Biochemist: The target is a GNAT family acetyltransferase from Adhaeribacter, or possibly one domain of it: MEINIKKLTVQDSAAVAELTTQLGYQTTGTTTAELISEILDSANHLALVAETGNQVVGWVHAFYAVRLESGRFVEIGGLVVDEKYRGKGIGKILIEAVKQWSRQRQITHLKVRCSTKRLASHQFYLKASFTETKEQKIFGLEL

The starting minibinder is: MKKVFLYAEDDTSDDPKPVGVVELDDDGDIVNMFFPKPVDGGDLIPVPADSPEEADAKFLEIRKELQ

In silico complex, binder last:
Amino acid sequence: MEINIKKLTVQDSAAVAELTTQLGYQTTGTTTAELISEILDSANHLALVAETGNQVVGWVHAFYAVRLESGRFVEIGGLVVDEKYRGKGIGKILIEAVKQWSRQRQITHLKVRCSTKRLASHQFYLKASFTETKEQKIFGLEL
Amino acid sequence: MKKVFLYAEDDTSDDPKPVGVVELDDDGDIVNMFFPKPVDGGDLIPVPADSPEEADAKFLEIRKELQ
């Protein structure tokens, strides 16, 4: 099974939205297209699709971040593999793409945040050589 | 356009071949990555090169130094 990784474009919005709902997020193709457009306008963001044949089977979004307390890093904002294609190394290939993008920018620190309840995702990232560093509470405020 | 060839770190064959290739533009953005087959769980070694033959030679040097 051949895998191609290509830039995510607005033409992928319907497929990306469909895959995103597999994770339990509510989204639409229109909202996804708007977000893709904003991401593509930034040199600090990476968005890619994984394809086999002409079918989108996964996506990844990552971004450069800098924090005064922890320095410069790349964060994986989201990584999705179609449930029918899981266990076939596609998630690892998407992470490899993030690694290459990060290396080109001289960034050697990768981070990802996962819900403490997503045990399968924890095992996936551990197998991809990530180590658990901490748990955090997230507080929001609507304006 | 730059190319980075990806090799399995645990490849011990006499004639190792890349398991994937990355194509980058001048800004370092990914234009394409291609994997002809599924990739196993091992680590991948990136080898920048202008051709597969150059990449193969560079990977053999890297592997020799890791011994």

Structural biologist: All the structures and binding effects here are predicted by computation, not measured in a laboratory.

Biochemist: What does V4S/M33S/F34L/D43Q do to the binder?

Structural biologist: It gives a predicted loss, and the binder cannot be placed reliably. In the parent sequence, strand residue M33 pairs its backbone with target I5 and rests against I5, E96 and A97, while F34 meets target E2. V4 and D43 only graze the target. Shrinking M33 and F34 may cost packing, but no mutation is isolated.

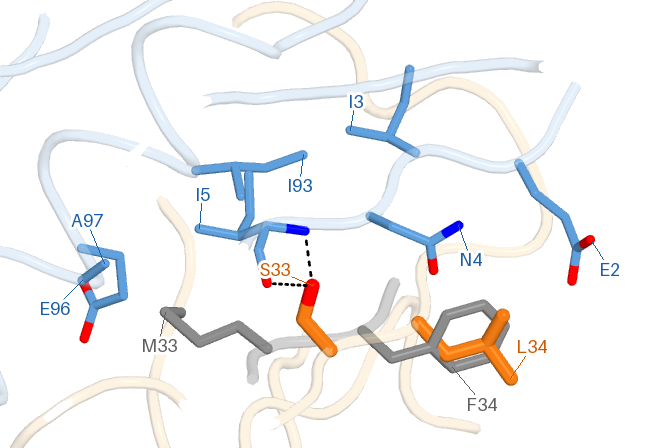
M33S and F34L near target E2, I5, E96 and A97, with old side chains gray, new ones orange and target residues blue. Here and below, any dashes link polar atoms that lie close in one sampled model; the discussion ignores those that don't recur across predictions.

Biochemist: And L6R/G28L/I30W/L44Y?

Structural biologist: Computed binding goes down sharply, leaving the pose uncertain. The parent's L6 and L44 lie against target E96, loop residue I30 against L48 and A97, and G28 close to W101, Q104 and R105. Every replacement is bulkier, so crowding is plausible.

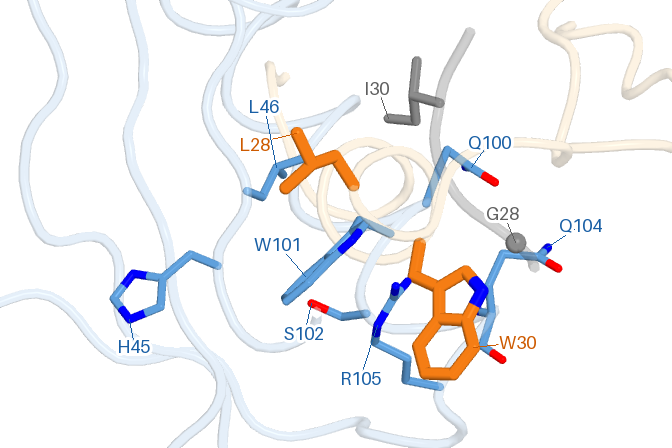
I30W and G28L, laid onto the parent's pose, near target L46, W101, Q104 and R105.

Biochemist: What about F34Y alone?

Structural biologist: That is a large predicted gain, and this variant becomes the parent sequence. The ring on the binder's third strand still leans on target E2 and now also hydrogen-bonds to it. Tyrosine's hydroxyl likely suits this acidic neighbor, adding a polar contact without sacrificing packing.

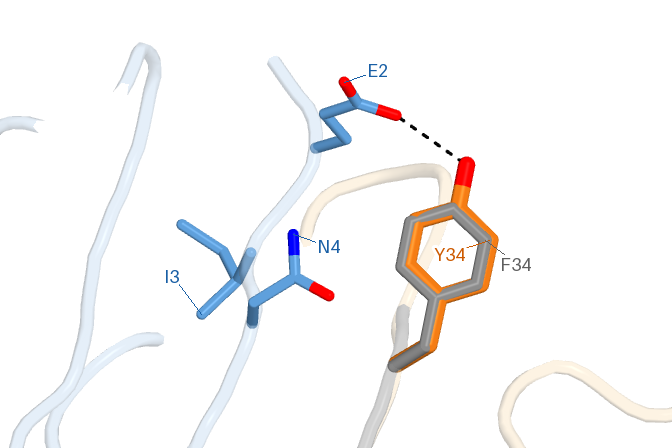
F34Y beside target E2, I3 and N4.

Biochemist: How does L6N fare?

Structural biologist: It is strongly disfavored by the calculation, with no dependable pose. L6, on the first strand, lies against target E96. Shorter, polar asparagine may cover that helix poorly or weaken the binder's own sheet.

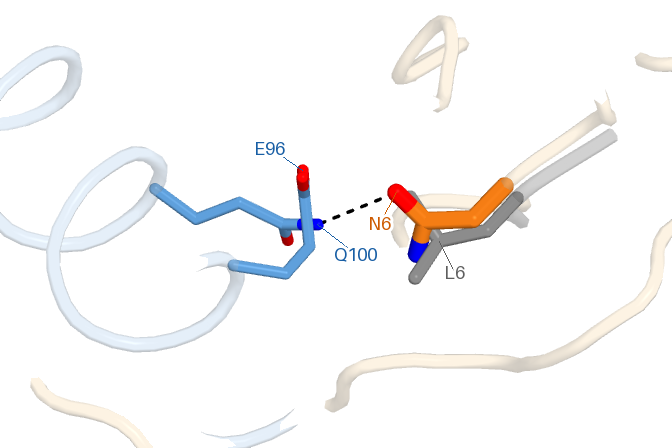
L6N near target E96 and Q100.

Biochemist: What happens with G28R/D29M/P36K/L44I?

Structural biologist: The modelled interaction gets much weaker, and the placement is unresolved. In the parent's loop, G28 hydrogen-bonds through its backbone to target R105, while D29 forms a salt bridge with R105 and a hydrogen bond with W101. Methionine cannot supply that charge, and arginine may repel R105. The mutations at P36, near target M1, and L44, against K92 and E96, could also contribute.

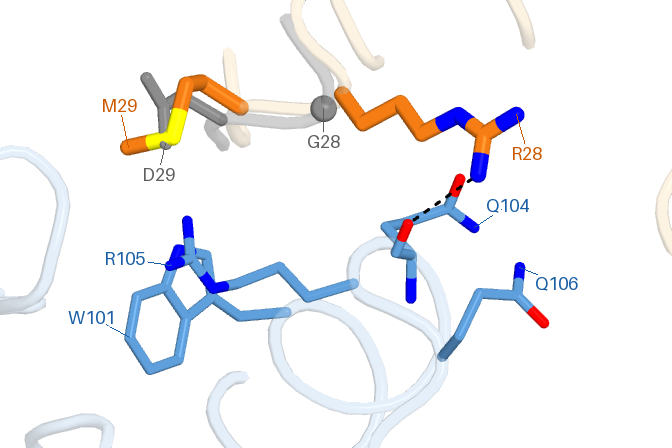
G28R and D29M near target W101, Q104 and R105.

Biochemist: And M33R?

Structural biologist: It is computed to be very unfavorable, and no trustworthy pose emerges. Methionine occupies a largely nonpolar spot by target I5 and A97. Arginine would probably bury a charge there, right beside the backbone pairing.

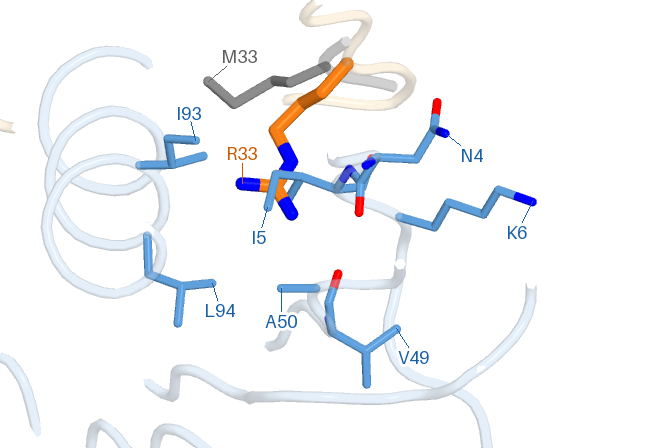
M33R, laid onto the parent's pose, near target I5, V49, I93 and L94.

Biochemist: What does L24P do?

Structural biologist: It brings a large predicted loss. L24, on the second strand, touches target Q104, whereas proline makes no lasting contact. Binder D25 and V31 pick up target K7, but D29 loses its bond to W101 and I30 leaves A97. Proline lacks a backbone NH and may distort the strand, shifting the following loop.

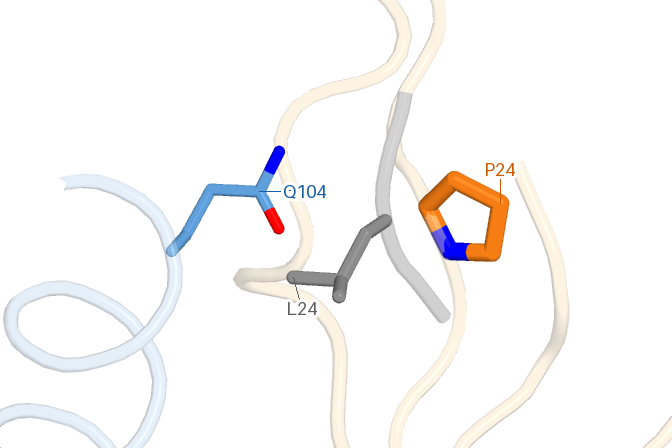
L24P near target Q104.

Biochemist: How about I30K?

Structural biologist: Computed binding falls steeply, and the pose becomes unreliable. Isoleucine nestles against target L48 and A97, a hydrophobic patch that likely offers nothing to offset lysine's charge.

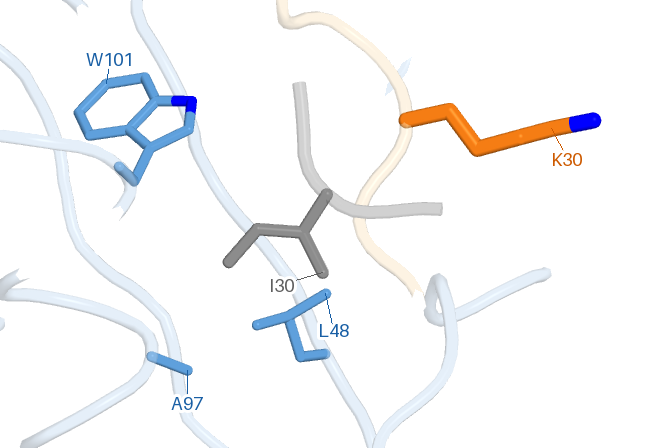
I30K, laid onto the parent's pose, near target L48, A97 and W101.

Biochemist: And D29Y/M33T/K37Q/G42D?

Structural biologist: The calculation heavily disfavors it and settles on no clear pose. It removes the charge that D29 offers target R105 and shortens M33 beside target I5. It also replaces G42, whose backbone bonds to target K92, and K37, which only brushes M1. Several of these could matter.

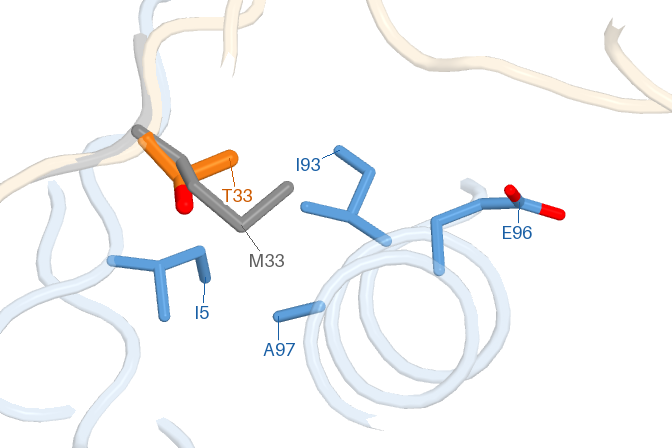
M33T near target I5, I93, E96 and A97.

Biochemist: What comes of N32K/P36M?

Structural biologist: The modelled interaction gets weaker. Binder position 32 still only skims target N4 and I5, and M36 loses proline's faint contact with M1 and E2. Nearby, binder Y34 lets go of E2 and V39 leaves target K92. Perhaps proline shapes the loop between them, though lysine could also be responsible.

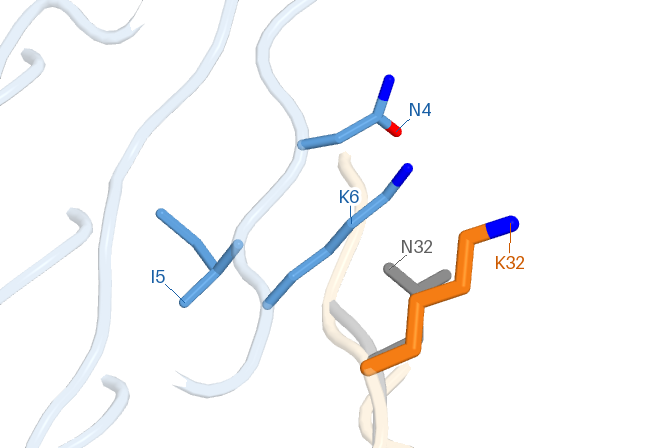
N32K near target N4, I5 and K6.

Biochemist: What about L24E?

Structural biologist: The predicted loss is large, with no convincing placement. Glutamate replaces the leucine lying against target Q104, which suggests this position needs nonpolar surface even though its partner is polar.

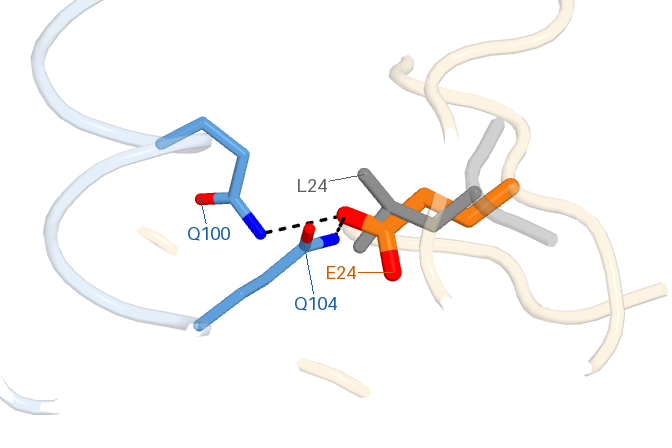
L24E near target Q100 and Q104.

Biochemist: And N32S/V39L?

Structural biologist: This pair is favored by the calculation and carried forward. Binder S32 has only a glancing contact with target I5. In the loop, L39 keeps valine's partners, target K92 and I93, while binder L44 loses K92. Leucine may fill the space better, but the contacts do not clearly explain the gain.

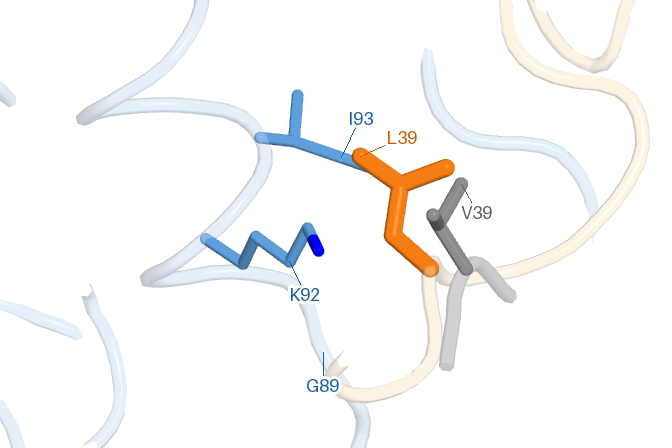
V39L near target G89, K92 and I93.

Biochemist: How does K3R/L24F/D43E/L44I fare?

Structural biologist: Computed binding goes up, making this the new parent sequence. Binder F24 spans target Q100 as well as Q104, and the longer E43 hydrogen-bonds to S129. I44 stays on target E96, and R3 makes no persistent contact. Binder L6 trades E96 for Q100, I30 gains W101, and M33 loses E96. The broader ring and longer acid are plausible contributors, though neither is isolated.

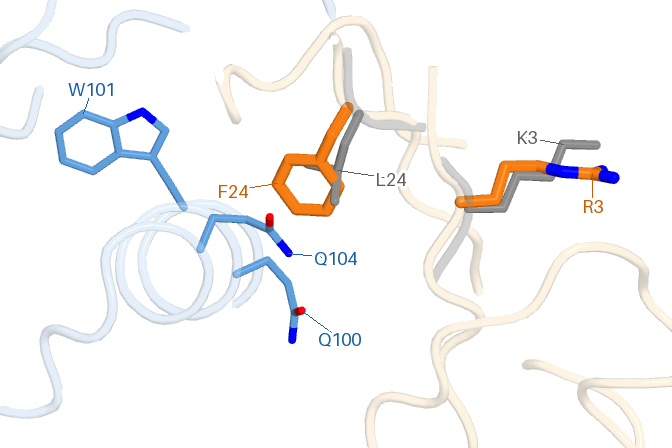
L24F and K3R, shown with target Q100, W101 and Q104.

Biochemist: What about L6F/V31T/F35Y/I44W?

Structural biologist: The modelled interaction becomes far weaker. Binder F6 adds target E96, W44 spreads onto K92 and I93, and T31 loses a marginal contact. Y35 retains phenylalanine's backbone pairing with target I3 and its contact with I93. However, binder L39 loses K92 and I93, and I30 loses W101. Tryptophan may displace L39, so extra bulk need not improve the fit.

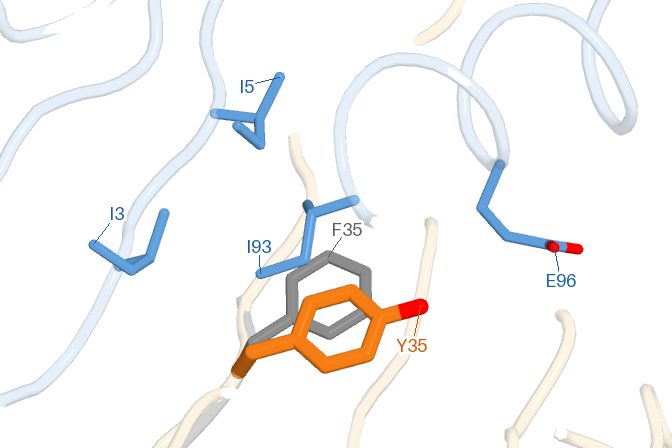
F35Y near target I3, I5, I93 and E96.

Biochemist: And G41W?

Structural biologist: It is computed to be highly unfavorable. This loop position keeps its backbone hydrogen bond to target K92, so the contacts do not explain the drop. Glycine may permit a turn that tryptophan strains.

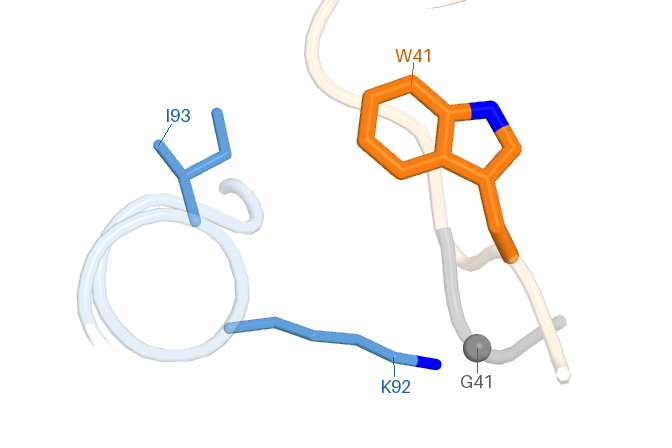
G41W near target K92 and I93.

Biochemist: What does P38K/I44L do?

Structural biologist: Computed binding drops a long way. The parent's P38 sits against target M1 and G89, whereas lysine instead touches K88 and bonds to the G87 backbone. Binder L44 remains on target E96, M33 regains it, and E43 adds a salt bridge with K99. Leucine occupies position 44 in earlier parents, so losing proline's fit and rigidity seems the likelier cause.

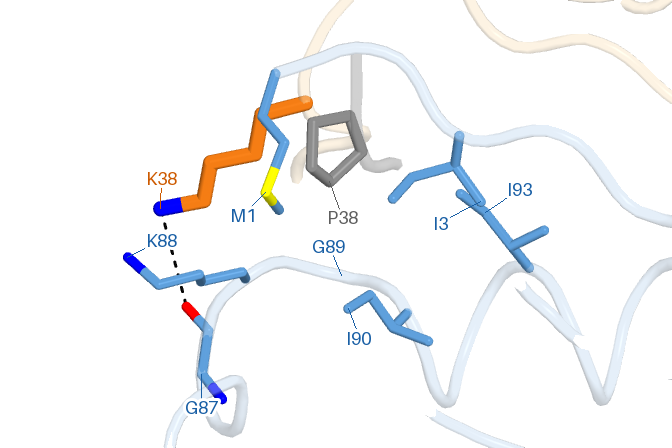
P38K near target M1, G87, K88 and G89.

Biochemist: How about L6I/I30F/F35N/L39I?

Structural biologist: That is a large predicted loss. Binder I6, N35 and I39 keep their predecessors' partners. F30 reaches target I5 and L46 but leaves W101, which binder F24 now touches. Binder G28 and D29 lose their bonds to target R105, and D29 its bond to W101. The larger ring may push that loop out of position.

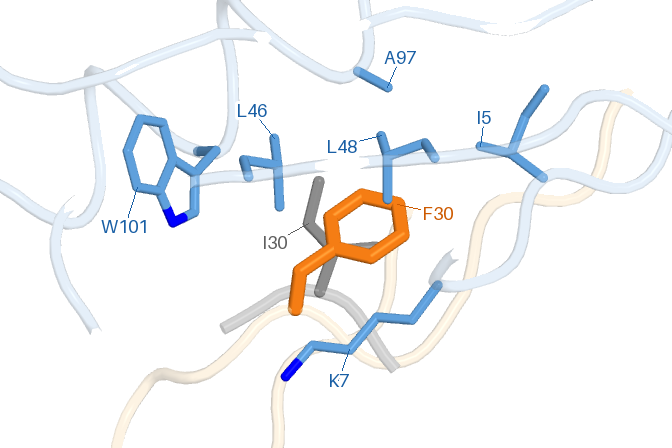
I30F near target I5, K7, L46, L48, A97 and W101.

Biochemist: And I30F/F35R?

Structural biologist: The calculation strongly disfavors it. Binder R35 forms a salt bridge with target E2, but gives up the pairing with I3 and the contact with I93. F30 shifts as before, and the same G28 and D29 bonds vanish. That repetition points to I30F, although both variants also replace F35.

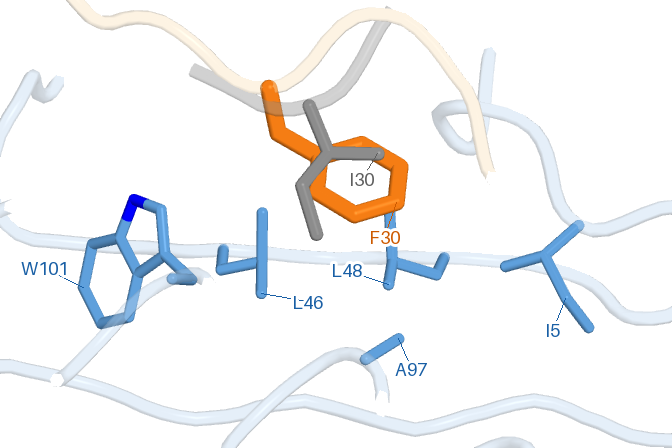
I30F near target I5, L46, L48, A97 and W101.

Biochemist: Which design comes out best overall?

Structural biologist: The one carrying K3R/L24F/N32S/F34Y/V39L/D43E/L44I, with a confidently modelled interface and a large predicted gain over the start: MKRVFLYAEDDTSDDPKPVGVVEFDDDGDIVSMYFPKPLDGGEIIPVPADSPEEADAKFLEIRKELQ

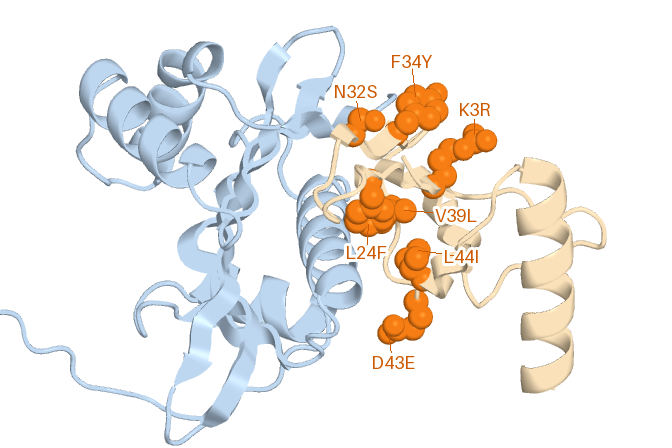
The final complex, with the target pale blue, the binder pale orange and side chains that differ from the start as orange spheres.

Biochemist: What does this target want from a binder?

Structural biologist: The predictions favor a strand that pairs with target I3 and I5, with binder M33 and F35 covering nonpolar surface at I5, A97 and I93. Between them, Y34 offers target E2 both a ring and a hydrogen bond, the one gain traced to a single mutation.

Along the target's helix, they favor hydrophobic binder side chains: L6 at Q100, F24 at Q100 and Q104, L39 at K92 and I93, and I44 at E96. Binder I30 fits against target L48, A97 and W101, while G28 and the acidic D29 hold R105. At the other end, binder P38 meets target M1 and G89, the backbone of residues 40 to 42 bonds to K92, and E43 reaches S129.

The calculations argue against charge at binder positions 30 and 33, glutamate or proline at 24, asparagine at 6 and tryptophan at 41. Less certainly, they discourage aromatic bulk at 30 and 44 and replacing the loop prolines. New contacts tend not to pay when they displace the ones already holding the binder's loops in place.